Designing a minibinder against an MmcQ/YjbR family protein

The target is an MmcQ/YjbR family DNA-binding protein from Chloroflexota.

Target sequence: MTNQHFPHKATLDRLLLQLPGVQGGQAFGYPAYKIDRKIFLFVDGTGIAIKLPAARVQDLIASDDPAMGPLEVETGVVWREWVSIDRADPEDYAQDMPLVAESIEFVLSRR

Starting binder: RRARRRRFRNSIFEDIEEFMSKLPDEQRKVFRAALRDFGDSDDENDEAFEELFRLLMRLLRRRRRASARARRSQ

Co-folded model of the target and the binder:
Amino acid sequence: MTNQHFPHKATLDRLLLQLPGVQGGQAFGYPAYKIDRKIFLFVDGTGIAIKLPAARVQDLIASDDPAMGPLEVETGVVWREWVSIDRADPEDYAQDMPLVAESIEFVLSRR
Amino acid sequence: RRARRRRFRNSIFEDIEEFMSKLPDEQRKVFRAALRDFGDSDDENDEAFEELFRLLMRLLRRRRRASARARRSQ
Repeated sequence: MTNQHFPHKATLDRLLLQLPGVQGGQAFGYPAYKIDRKIFLFVDGTGIAIKLPAARVQDLIASDDPAMGPLEVETGVVWREWVSIDRADPEDYAQDMPLVAESIEFVLSRR
Repeated sequence: RRARRRRFRNSIFEDIEEFMSKLPDEQRKVFRAALRDFGDSDDENDEAFEELFRLLMRLLRRRRRASARARRSQ
């Protein structure tokens, strides 16, 4: 039985929980993934948010990939170190695994 | 820019924005500042996310109690 509320969670679990040191968690009660107790990726609706350096986030938002966008957490409040990614097919999140690796490195470097 | 059109149905932040709209202005400003500072911090662990959520829920409970008292005083 799949989680009907979060159609991409099963795919994310498979892609992310196999990575060394990555554990599941929660952000605001929604699925999230953490490294060294720090959340680097969380589920938001049918999309995900990944923590990355602000300059990298800006580059991704400016890219030709229509899945990329800013993370606006409230009207007029944008988290600059998080990129929002929304892919219609959950299996397509596999293409974001290089960004996941960048995010893990970023989060660990700020220890 | 039109970044707001990228909010997903069932988004956490759609719910948070709805809840914030029910707060008195001063409490909304407090929570908004906490929300703004949180996303760019170095300490986004499970406890930090939970603490932010608990703050929101505490503010909402205080509003309900104030409303109930106002109705009772009528």

Every structure and every effect on binding described here is a computational prediction, not a measurement.

1. The first trial puts tryptophan in place of the binder's Phe13. By the model's reckoning, the variant binds about as well as the starting design. Tryptophan keeps phenylalanine's contacts with the target's Phe42, Asp44, Leu71, Val73 and Trp79, reaches Phe28 and hydrogen-bonds to Asp44. The binder's Ile16 loses Phe28, however, which may offset the additions. Phe13 stays.

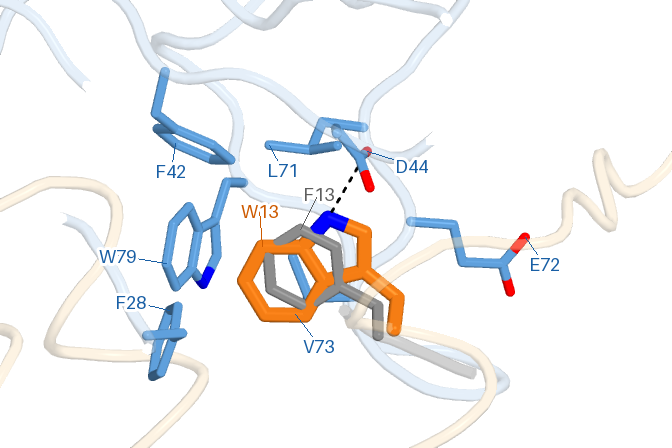
Tryptophan in place of Phe13 near target Phe42, Asp44 and Trp79, with the old side chain gray, the new one orange and target residues blue. These views use one predicted model apiece and draw its polar contacts as dashes; the text follows the consensus of the predictions, so the two can differ.

2. Three binder changes come together: leucine in place of Arg32, tyrosine in place of Glu44 and tyrosine in place of Phe49. Predicted affinity falls, and the model cannot place the binder reliably. Originally, Arg32 and Glu44 form salt bridges with the target's Glu74 and Lys51, while Phe49 rests against its Ala27, Phe28, Ile39 and Phe42. The changes remove those charges and bring a hydroxyl to a hydrophobic patch, but none can be blamed individually. All are dropped.

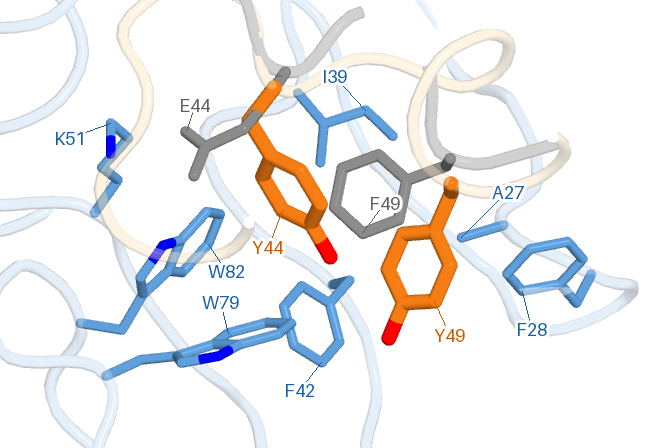
Tyrosines in place of Glu44 and Phe49, with target Phe28, Ile39, Lys51 and Trp82.

3. The computed call for glutamine in place of Leu52, in the binder's fourth helix, is a loss. Leucine lies against the target's Phe28, whereas the variant has no dependable bound arrangement. A polar amide is probably a poor partner for that aromatic ring, so leucine remains.

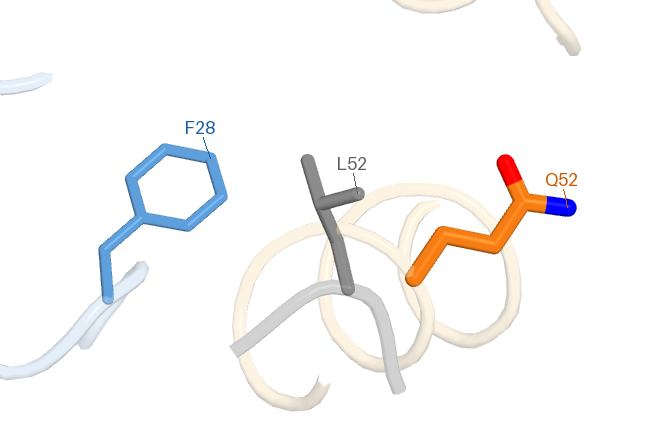
Glutamine in place of Leu52, beside target Phe28.

4. Next door, arginine goes in place of Phe53. The model rates this variant a stronger binder than the starting design. Arginine touches the target's Phe28, as phenylalanine does, and its long side chain can lie against a ring while leaving the charge exposed to water. The binder also shifts: its Asn10 meets the target's Leu71, Glu72 and Ser84, while its Ile12 leaves Phe28 and its Phe13 leaves Phe42. The gain may therefore not be local. This becomes the best design so far.

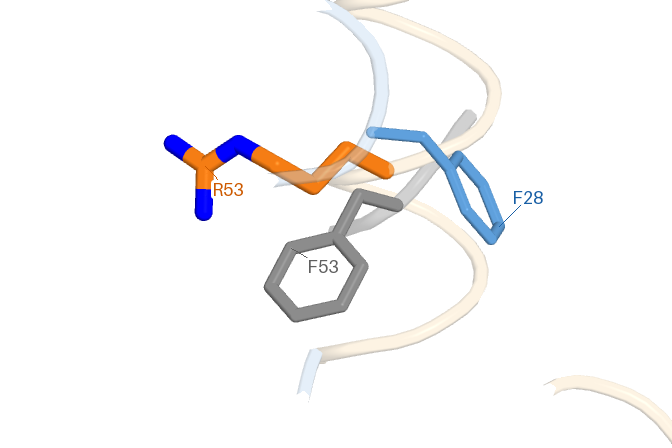
Arginine in place of Phe53, beside target Phe28.

5. With serine in place of Glu17, in the binder's second helix, predicted affinity holds steady. Glutamate sits close to the like-charged Glu74 of the target, and serine replaces that repulsion with a hydrogen bond. But the binder moves, and its Asn10 trades its new contacts for a backbone bond to the target's Gly45. The effects may cancel, and Glu17 is retained.

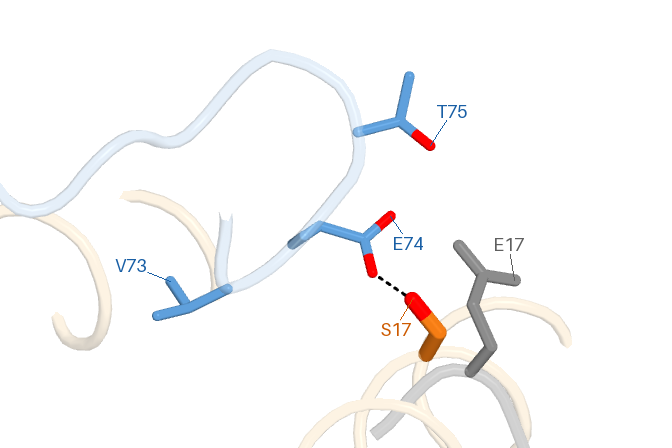
Serine in place of Glu17, near target Val73, Glu74 and Thr75.

6. For methionine in place of Phe49, in the binder's fourth helix, the prediction is a loss. In the best design so far, the ring touches the target's Ala27, Ile39, Trp79 and Trp82. Methionine reaches only Phe28 and Ile39, giving up both tryptophans. This broad hydrophobic patch seems to need the flat face of phenylalanine, which stays.

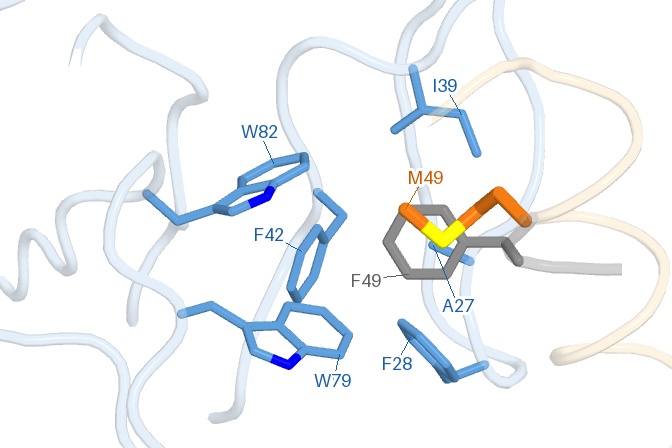
Methionine in place of Phe49, among target Phe28, Ile39, Trp79 and Trp82.

7. Tyrosine in place of Ile12, at the start of the binder's second helix, makes a weaker binder by the model's estimate. Isoleucine nestles against the target's Tyr30, Phe42, Asp44 and Val73, and its backbone hydrogen-bonds to Asp44. Tyrosine keeps Tyr30 and Phe42 and adds Phe28, but loses Val73 and Asp44 as the binder shifts. The ring may be too bulky to sit as isoleucine does, and it is discarded.

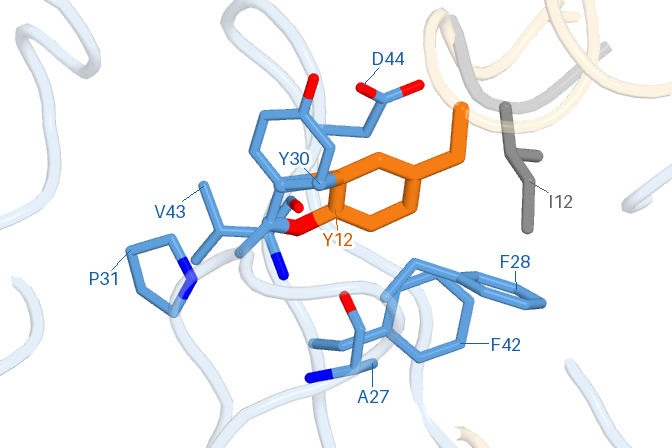
Tyrosine in place of Ile12, near target Phe28, Tyr30, Phe42 and Asp44.

8. With glutamate in place of Leu35, in the binder's third helix, predicted affinity falls sharply. Leucine's steady contact here is a backbone hydrogen bond to the target's Trp79; with glutamate, no convincing complex emerges. A carboxylate is plausibly unwelcome near the target's hydrophobic Val73 and Trp79 and acidic Glu74. Leucine is kept.

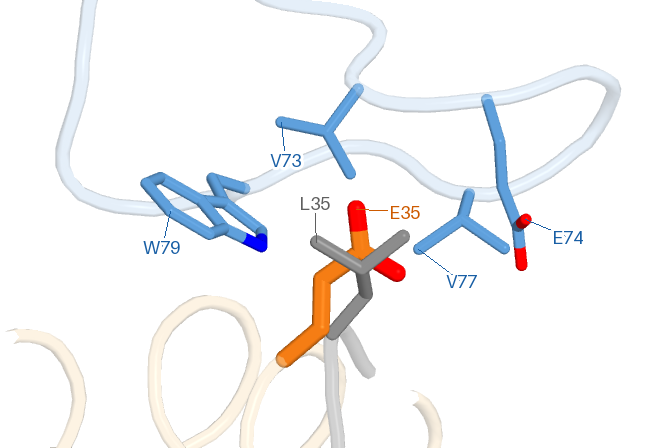
Glutamate in place of Leu35, near target Val73, Glu74 and Trp79.

9. This trial combines alanine in place of the binder's Ile12, histidine in place of its Phe38 and aspartate in place of its Gly39. The computed call is a large loss, with the binder's position left uncertain. Beforehand, Ile12 fills the site by the target's Tyr30 and Phe42, Phe38 leans on the target's Trp79, and Gly39 just grazes that same ring. Lost hydrophobic surface and an added charge could both matter, but this trial cannot separate them. None of the changes is kept.

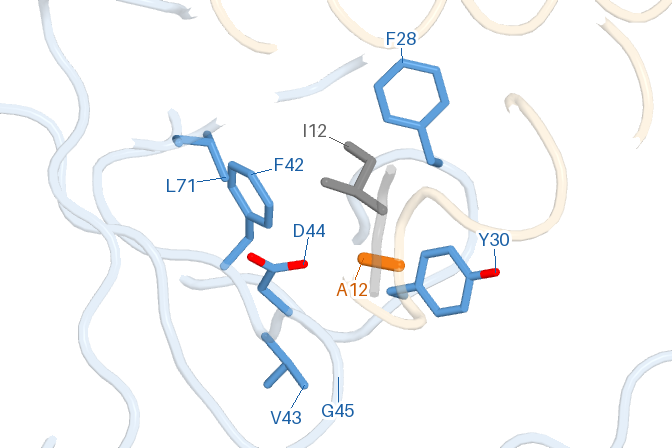
Alanine in place of Ile12, near target Tyr30, Phe42 and Asp44.

10. Alanine in place of the binder's Ile12 is now tried alone. The model judges it a weaker binder than the best design so far. Alanine holds on to the target's Tyr30 but loses Phe42, Asp44 and Val73. Since tyrosine also does worse, the site appears to favor a medium-sized hydrophobic side chain, and Ile12 stays. The loss is milder than in trial 9, suggesting that His38, Asp39 or both add harm there.

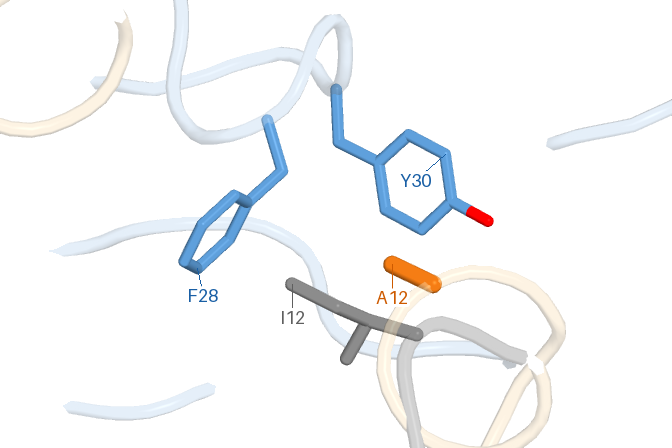
Alanine in place of Ile12 near target Phe28 and Tyr30, with the old binder overlaid on the new pose.

11. With glutamate in place of Arg32, in the binder's third helix, modelled affinity drops. The salt bridge to the target's Glu74 becomes an encounter between negative charges, and the binder shifts. This suggests that the positive charge matters, which also fits trial 2, where leucine removes it alongside other changes. Arginine remains.

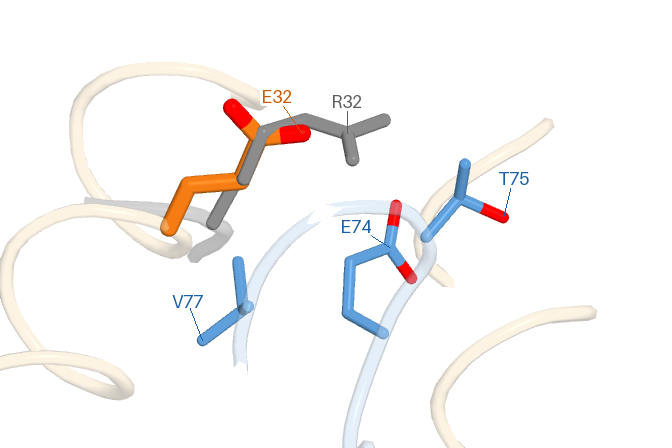
Glutamate in place of Arg32, near target Glu74, Thr75 and Val77.

12. The predicted result for arginine in place of the binder's Phe13 is a gain. Since the shift in trial 4, this phenylalanine lies along the target's loop from Glu72 to Thr75. Arginine keeps contact with Glu72 and Val73, forms a salt bridge with Glu72 and hydrogen-bonds to Thr75. A positive charge seems to offer this acidic loop something neither aromatic residue can. The binder's Asn10 loses the contacts it gained in trial 4, so they appear dispensable. Arg13 is carried forward.

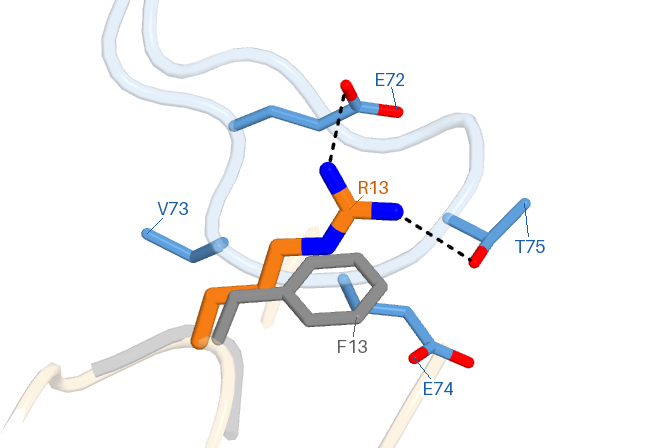
Arginine in place of Phe13, along the target loop from Glu72 to Thr75.

13. Phenylalanine in place of the binder's Leu35 gives, by the model's reckoning, a much weaker binder than the best design so far. The ring keeps the backbone bond to the target's Trp79 and adds contact with Val73 and Trp79. Meanwhile, the binder's Arg13 loses its salt bridge to Glu72 and its hydrogen bond to Thr75. Extra bulk may disturb the fit against this loop, so more local contact need not help. Leucine stays, having fared far better than either a charge or a ring.

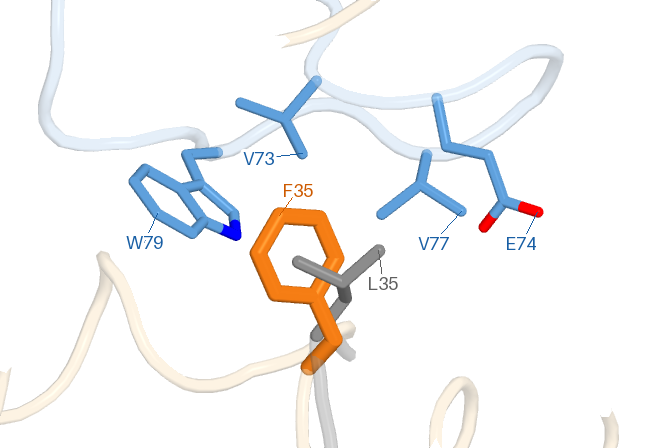
Phenylalanine in place of Leu35, near target Val73, Val77 and Trp79.

14. With methionine in place of the binder's Leu52, computed affinity declines. Leucine now touches both Phe28 and Trp79 of the target, while methionine touches only Phe28. Taken with the glutamine result, this suggests that leucine's branched shape matters as well as its hydrophobicity. The change is dropped.

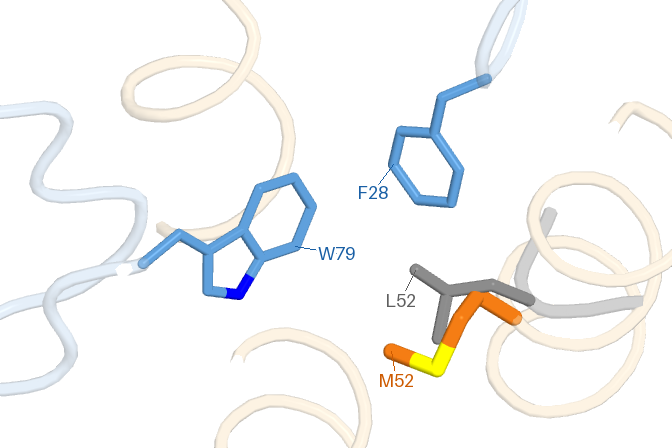
Methionine in place of Leu52, with target Phe28 and Trp79.

15. For alanine in place of Phe19, in the binder's second helix, the model calls a gain. Neither residue makes lasting contact with the target, and the only new contact is between the binder's Leu35 and the target's Val73. The binder's helices may settle together differently, but the contacts do not really explain the result. Ala19 joins the best design so far.

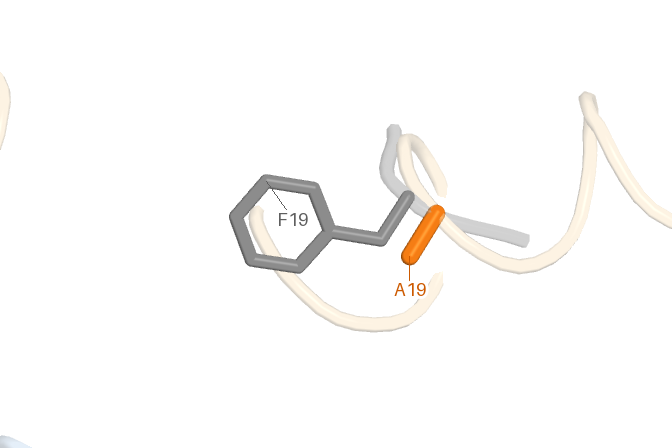
Alanine in place of Phe19, with no target residue close enough to draw.

16. Alanine in place of Arg64, late in the binder's fourth helix, is predicted to bind about as well as the best design so far. Neither side chain engages the target, and no contacts change elsewhere, so this charge seems unimportant to the interface. Arg64 is left in place.

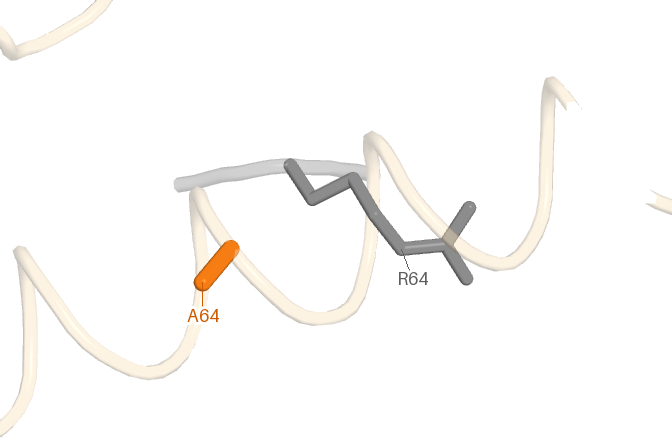
Alanine in place of Arg64, with no target residue nearby.

17. With valine in place of Asp42, in the loop between the binder's third and fourth helices, expected affinity stays level. Valine still touches the target's Arg110 but cannot form aspartate's salt bridge, while the binder's Glu44 gains contact with the target's Trp82. Either the bridge contributes little or the new contact compensates. Asp42 remains.

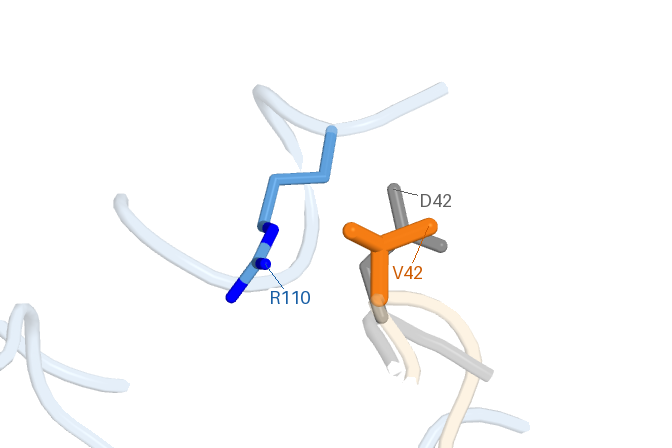
Valine in place of Asp42, beside target Arg110.

18. The computed verdict on methionine in place of Ile16, in the binder's second helix, is a loss. Both side chains touch the target's Phe28, but with methionine the binder's Ile12 loses its hold on Phe28 and Trp79. New contacts elsewhere, including the binder's Leu56 with Phe28, apparently do not make up for it. The longer side chain may unsettle its neighbor, and isoleucine is retained.

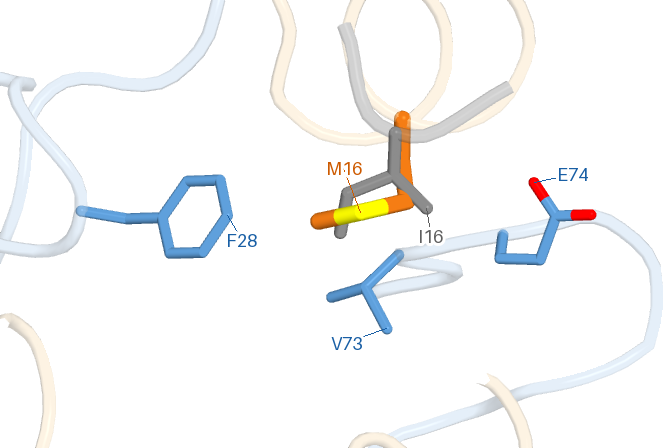
Methionine in place of Ile16, near target Phe28, Val73 and Glu74.

19. This trial puts leucine in place of the binder's Arg5, glutamate in place of its Asp15 and proline in place of its Glu44. The model rates the combination a stronger binder than the best design so far. Position 5 has no steady target contact before or after. Glu15 keeps aspartate's hydrogen bond to the target's Tyr30 and, being longer, also reaches Phe28. Pro44 gives up contact with the target's Lys51 but preserves the backbone bond to Ile39. Nearby, the binder's Asp42 gains backbone bonds to Lys51 and Arg110, and its Asp43 meets Lys38. Proline may stiffen this loop usefully, but no change can be credited alone, and all three are kept.

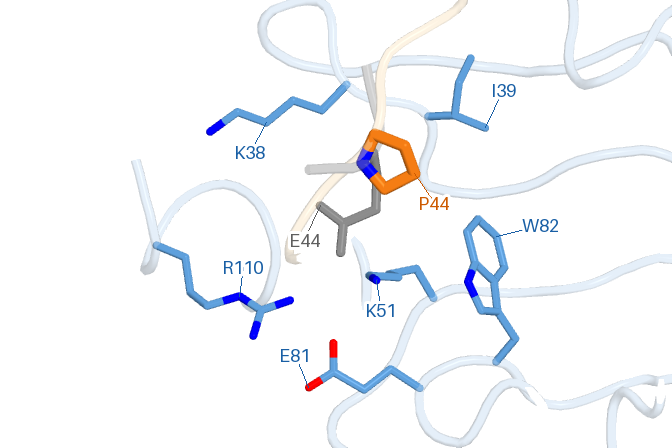
Proline in place of Glu44, near target Lys38, Ile39, Lys51 and Arg110.

The design from trial 19 is the best overall. It carries Leu5, Arg13, Glu15, Ala19, Pro44 and Arg53, has a confidently modelled interface, and is predicted to bind far better than the start.

Final binder: RRARLRRFRNSIREEIEEAMSKLPDEQRKVFRAALRDFGDSDDPNDEAFEELRRLLMRLLRRRRRASARARRSQ

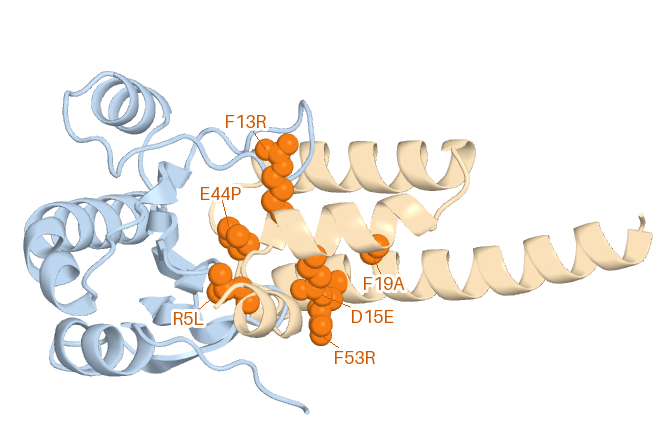
The final complex, with the target pale blue, the binder pale orange and side chains that differ from the start as orange spheres.

The predictions favor a binder that covers the target's aromatic patch around Phe28, Tyr30, Trp79 and Trp82 with closely fitting hydrophobic side chains. On the binder, that means isoleucine at 12 and 16, leucine at 35 and 52, and phenylalanine at 49. Shape appears to count: they disfavor methionine at 16, 49 and 52, tyrosine or alanine at 12, glutamine at 52, and above all glutamate or phenylalanine at 35. Beside the target's Phe28, binder position 53 does better with arginine than with phenylalanine.

Facing the target's acidic Glu72 and Glu74, the predictions favor arginine at binder positions 13 and 32, and argue against a negative charge at 32 or changes that disrupt Arg13's bonds. Toward the target's basic side, the final binder pairs Asp42 and Asp43 with Arg110, pairs Asp46 with Lys34, and bonds the backbone of Pro44 to Ile39, though the charge at 42 seems optional. Away from the interface, alanine is favored over phenylalanine at binder position 19, for reasons the contacts leave open.